The target was a DUF1652 domain-containing protein from Pseudomonas.

Target sequence: MTHFTRGEIEALLQHNHPGFRFNCCRQLDGCYAISLRHPSQGRAPTTVVGISGEELCTAEQVESLGQELIRTYAAA

Starting minibinder sequence: GPSLPPSRFLLSESAKRRVRATLERELPDLKDAELTFHRAVRYPGQPIVVPVDVRDKNGNEETFVFRSKAEGMWELLTPEQLQ

All structures and binding outcomes described here were computed, not measured.

## Trial 1: Positions 10 and 70

The binder was mutated from L to N at position 10 and from A to M at position 70. L10, in strand 1, made backbone hydrogen bonds with target T47 and V49 and rested against T72. A70, in strand 5, only grazed target D29. With both mutations engineered in, the target was predicted to find the binder a tighter partner, and this design became the incumbent.

N10 kept the old contacts and added target V48, while M70 lay against target L28 and D29. Binder R42 also gained a hydrogen bond to target Q27. The extra packing probably helped, although neither mutation could be credited alone.

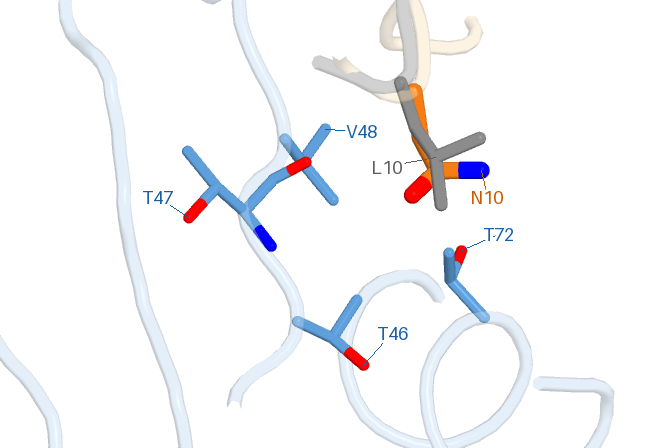
L to N at position 10 beside target T46, T47, V48 and T72, with the old side chain gray, the new one orange and target residues blue. Dashes in these pictures mark polar contacts in a single prediction; the description keeps to bonds found in a majority of the models.

## Trial 2: Positions 14 and 72

This trial combined S to T at position 14, in helix 1, with G to L at position 72, in a loop. S14 leaned on target E55, and G72 brushed target D29 and C31. The prediction flagged the variant as probably far looser than the incumbent.

It could not be placed reliably on the target, so no contacts explained the loss. One or both sites may have lacked room for a larger residue.

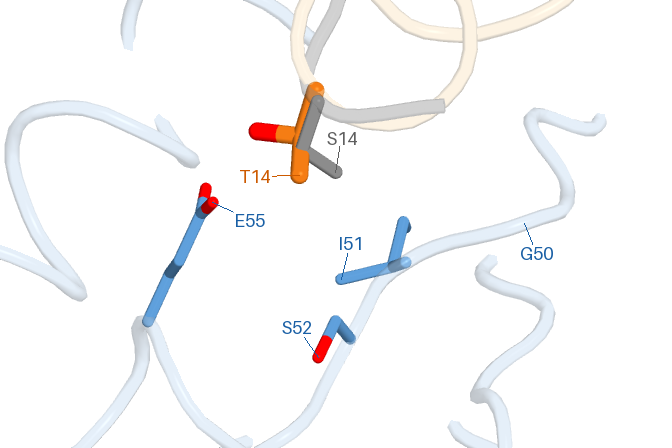
S to T at position 14, overlaid on the earlier design's pose, with target G50, I51, S52 and E55.

## Trial 3: Positions 13 and 14

Helix 1 received E to H at position 13 and S to R at position 14. E13 lay against target E68 despite their like charges and hydrogen-bonded to it through its backbone, while S14 touched target E55. The computed reading was a probable large loss in affinity, and the pair was discarded.

Again no dependable binding geometry emerged. Arginine might have seemed a good match for the acidic target E55, but a second setback with a larger residue at position 14 hinted that size mattered more than charge.

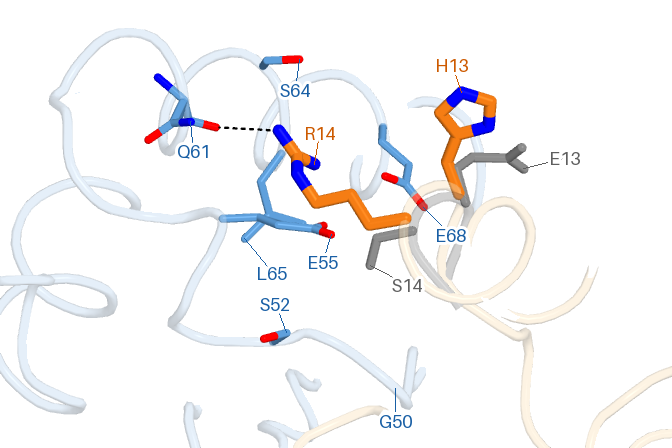
S to R at position 14 and E to H at position 13, with target G50, S52, E55, Q61, S64, L65 and E68.

## Trial 4: Position 42

The single mutation was R to Q at position 42, in strand 3, where arginine hydrogen-bonded to target Q27. With glutamine in place, the target was expected to find the binder a much tighter partner, and the variant became the incumbent.

Q42 bonded to the same target residue, so the contacts alone did not explain the gain. A shorter, neutral amide may have made that bond at less cost in lost flexibility and displaced water.

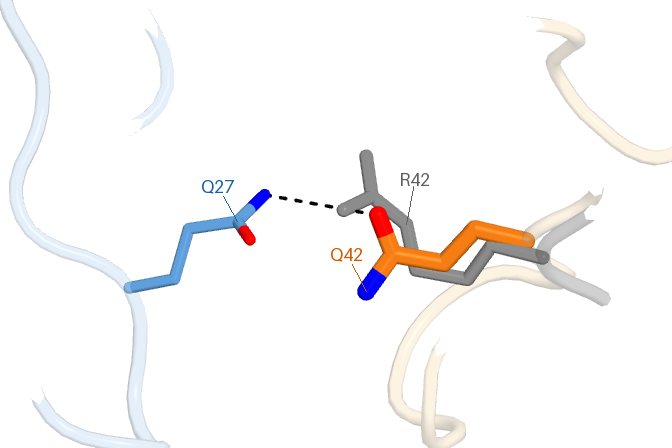
R to Q at position 42, with target Q27.

## Trial 5: Positions 13 and 71

E to S at position 13 was paired with E to P at position 71. E13 still sat against target E68, and the loop residue E71 shared a backbone hydrogen bond with target D29. The pair was flagged in the prediction as probably looser than the incumbent.

S13 added a hydrogen bond to target E68 and removed the like charge. P71 touched target D29 and G30 but lost the backbone bond. Binder S68 gained a bond to target D29, while binder R18 and M70 lost their contacts with target S52 and D29, respectively. Proline, which lacks an amide hydrogen and restricts the backbone, was a plausible cause.

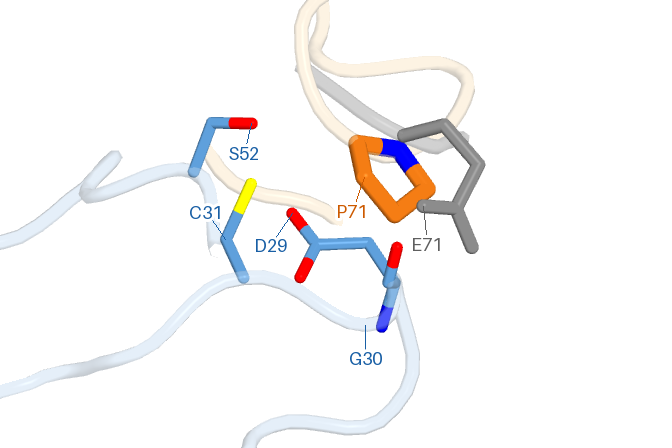
E to P at position 71, with target D29, G30, C31 and S52.

## Trial 6: Positions 9 and 10

Strand 1 received F to V at position 9 and N to Q at position 10. F9 covered target T47 and V49. N10 paired with their backbone, made a further bond to the backbone of T47, and touched target V48 and T72. The computed reading was probably no real difference, so the incumbent stayed.

V9 and Q10 preserved all of this except the further bond. Apparently a smaller nonpolar residue could serve at position 9, although offsetting effects could not be excluded.

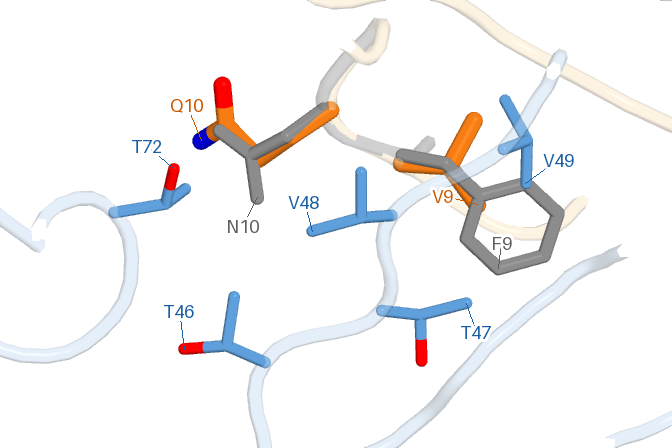
N to Q at position 10 and F to V at position 9, with target T46, T47, V48, V49 and T72.

## Trial 7: Positions 9 and 68

The mutations were F to K at position 9 and S to T at position 68. F9 lay over target T47 and V49, while S68, in strand 5, scarcely reached target D29. The target was predicted to find this binder a much looser partner, and neither mutation was kept.

K9 touched the same residues, and T68 settled against target D29, which binder M70 no longer contacted. Placing a charge over a largely nonpolar patch was probably costly, though the rearrangement at D29 may have contributed.

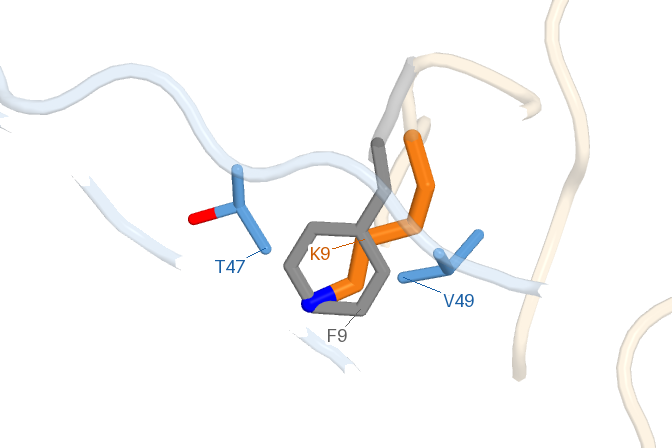
F to K at position 9, with target T47 and V49.

## Trial 8: Positions 18 and 70

R to S at position 18 came with M to F at position 70. R18, in helix 1, formed a hydrogen bond with target S52 and a salt bridge with E55. M70 rested on target L28 and D29. Modelling flagged the variant as probably far looser than the incumbent.

S18 made no lasting contact and F70 only skimmed target D29, although binder S14 gained contact with target E55. Serine presumably lacked arginine's reach and charge, and a rigid ring may have fitted less well than flexible methionine.

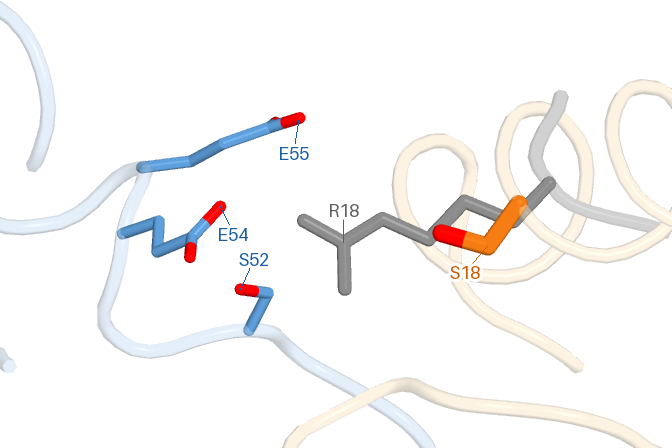
R to S at position 18, with target S52, E54 and E55.

## Trial 9: Positions 15 and 18

Helix 1 received A to Y at position 15 and R to Y at position 18. A15 sat against target G50, and R18 engaged target S52 and E55. The prediction read as a probable large loss in affinity, leaving the incumbent in place.

The variant's placement was too uncertain to yield contacts. Removing a positive charge near acidic target residues was one possible cause, and crowding by two aromatic rings was another.

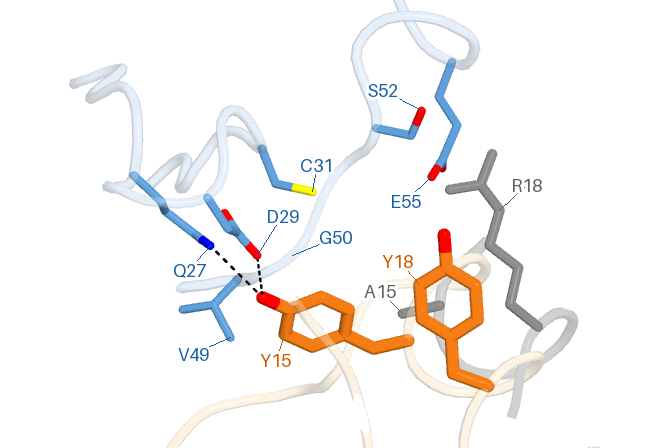
A to Y at position 15 and R to Y at position 18, with target Q27, D29, C31, V49, G50, S52 and E55.

## Trial 10: Positions 9 and 68

F to N at position 9 was combined with S to K at position 68. F9 covered target T47 and V49, and S68 lay at the fringe of target D29. With these mutations built in, the target was expected to find the binder a far looser partner, so both were dropped.

N9 retained its neighbors, and K68 formed a salt bridge with target D29. However, binder S12 and R18 lost hydrogen bonds to target V49 and S52, respectively, and binder M70 left D29. The result again suggested that position 9 needed nonpolar surface, although position 68 had changed alongside it both times.

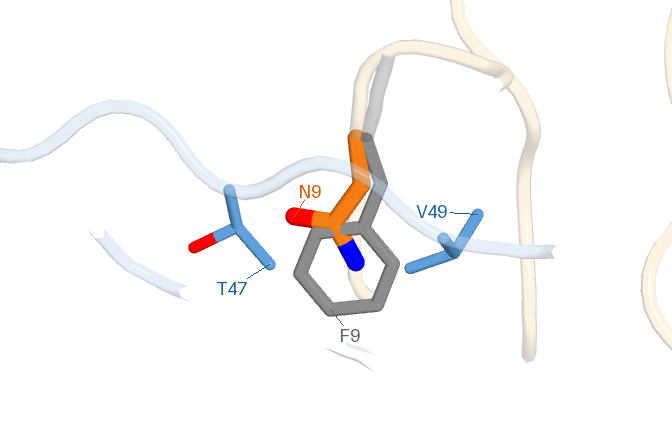
F to N at position 9, with target T47 and V49.

## Trial 11: Position 42

Q to L at position 42 replaced the amide that hydrogen-bonded to target Q27. The prediction flagged this variant as probably much looser than the incumbent.

L42 made only glancing contact with target Q27 and V49. Binder N10 lost its extra bond to target T47 and its contact with V48, while binder S14 gained contact with target E55. Because leucine is similar in size to glutamine but cannot form side-chain hydrogen bonds, the polar group appeared to be what mattered.

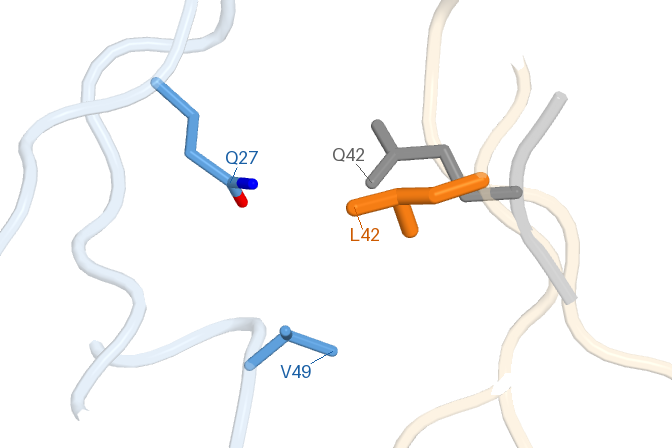
Q to L at position 42, with target Q27 and V49.

## Trial 12: Positions 8 and 9

Strand 1 received R to Y at position 8 and F to Y at position 9. R8 had no persistent contact with the target, whereas F9 lay on target T47 and V49. The computed reading was a probable gain in affinity, and the variant became the incumbent.

Y8 likewise made no steady contact, and Y9 covered the same patch, so the contacts left the gain unexplained. Tyrosine preserved the aromatic face at position 9 and may have steadied the strand at position 8, but the two effects were not separated.

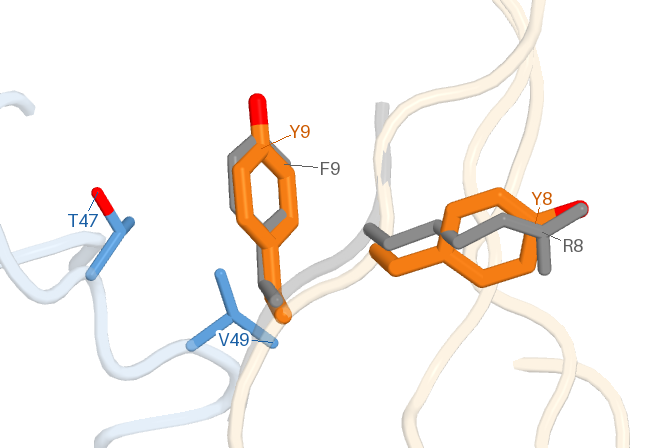
F to Y at position 9 and R to Y at position 8, with target T47 and V49.

## Trial 13: Position 71

E to G at position 71 removed the side chain from a residue whose backbone bonded to target D29. The target was predicted to find the binder an essentially unchanged partner, and the incumbent was retained.

G71 kept the bond, although binder S12 lost contact with target I51. Together with the earlier proline variant, this suggested that position 71 contributed mainly through its backbone.

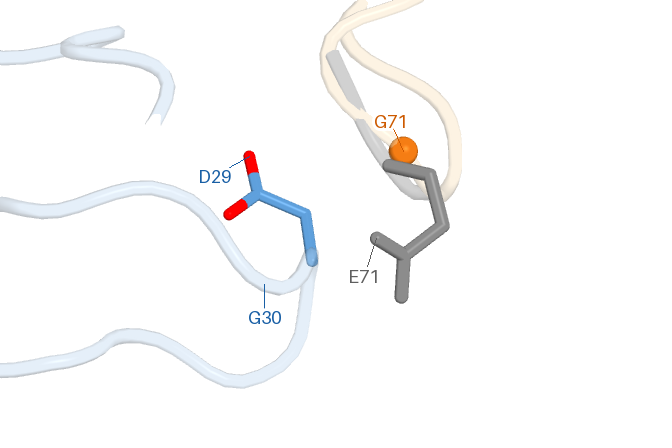
E to G at position 71, with target D29 and G30.

## Trial 14: Positions 18 and 42

The mutations were R to M at position 18 and Q to I at position 42. In this incumbent, R18 hydrogen-bonded to target S52 and formed its salt bridge with E54, while Q42 bonded to target Q27. Modelling flagged the pair as probably far looser than the incumbent.

The binder shifted on the target. M18 had no stable contact, I42 lay against target E68, and binder M70 left target L28. Nonpolar replacements had probably removed polar interactions that helped orient the binder.

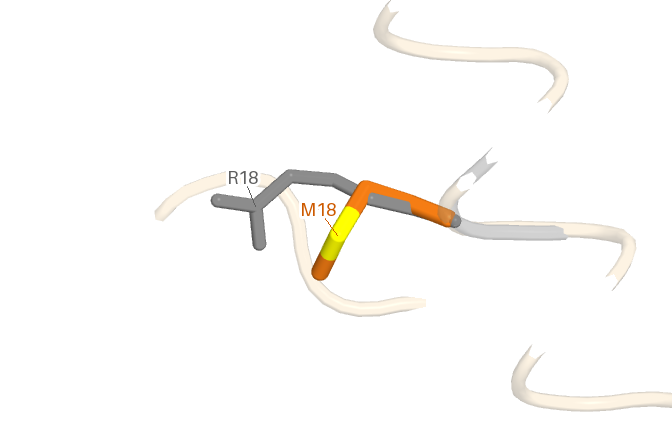
R to M at position 18, with the old binder overlaid on the new pose and no target residue near enough to draw.

## Trial 15: Position 15

A to H at position 15 enlarged the residue resting on target G50. The prediction read as probably no real difference, so alanine stayed.

H15 kept that contact and hydrogen-bonded to target S52 and the G50 backbone. Binder L11 reached target V49, and binder S14 bonded to target E55. In exchange, binder S12 lost a bond to target V49 and its contact with I51, and binder R17 lost its salt bridge to target E55. The gains and losses apparently cancelled.

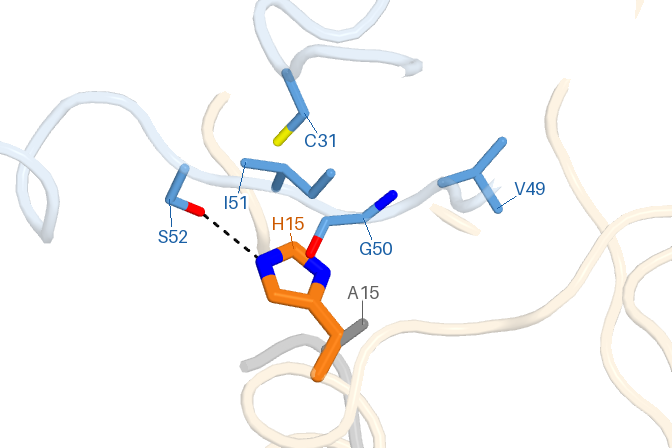
A to H at position 15, with target C31, V49, G50, I51 and S52.

## Trial 16: Positions 14 and 17

Helix 1 received S to N at position 14 and R to Y at position 17. S14 hydrogen-bonded to the backbone of target S52, and R17 formed a salt bridge with target E55. With both mutations engineered in, the target was expected to find the binder a much looser partner, and neither was kept.

N14 merely rested against target E55, Y17 made no lasting contact, and binder S12 lost a bond to the target V49 backbone. The missing salt bridge, the larger residue at position 14, or both could have been responsible.

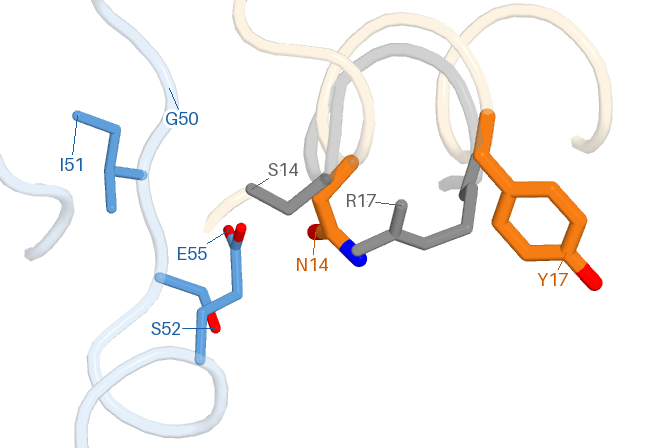
S to N at position 14 and R to Y at position 17, with target G50, I51, S52 and E55.

## What the predictions favored

The best design came from trial 12 and was predicted to bind far better than the start, with a confidently modelled interface. It carried R to Y at position 8, F to Y at 9, L to N at 10, R to Q at 42 and A to M at 70.

Final sequence: GPSLPPSYYNLSESAKRRVRATLERELPDLKDAELTFHRAVQYPGQPIVVPVDVRDKNGNEETFVFRSKMEGMWELLTPEQLQ

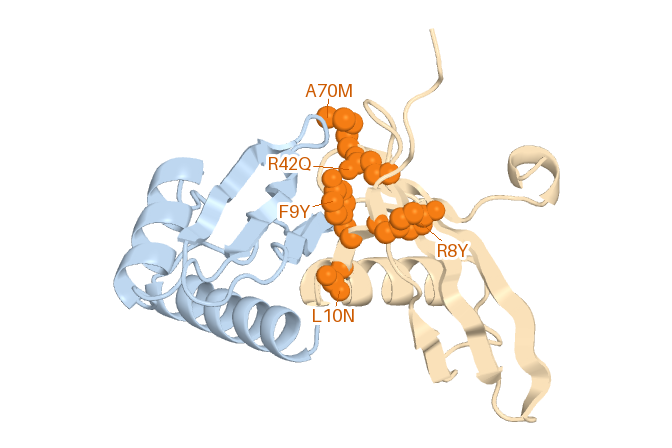
The final complex, with the target pale blue, the binder pale orange and side chains that differ from the start as orange spheres.

The predictions favored a binder whose backbone at positions 10 and 12 paired with the target strand at T47 and V49. Around that pairing, they favored an aromatic or nonpolar residue at binder position 9, an amide at 10 and, most clearly, glutamine at 42 facing target Q27. In helix 1 they favored a small serine at 14 and arginines at 17 and 18 facing target S52, E54 and E55. Beside target L28 and D29, they favored methionine at binder position 70 and a backbone free to hydrogen-bond at 71. Glycine at 71 and histidine at 15 were tolerated without benefit.

The predictions disfavored lysine or asparagine at position 9, larger residues at 14, loss of either helix arginine, nonpolar residues at 42, phenylalanine at 70 and proline at 71. Of these cautions, only the one at position 42 rested on an isolated mutation, and the others were inferred from pairs.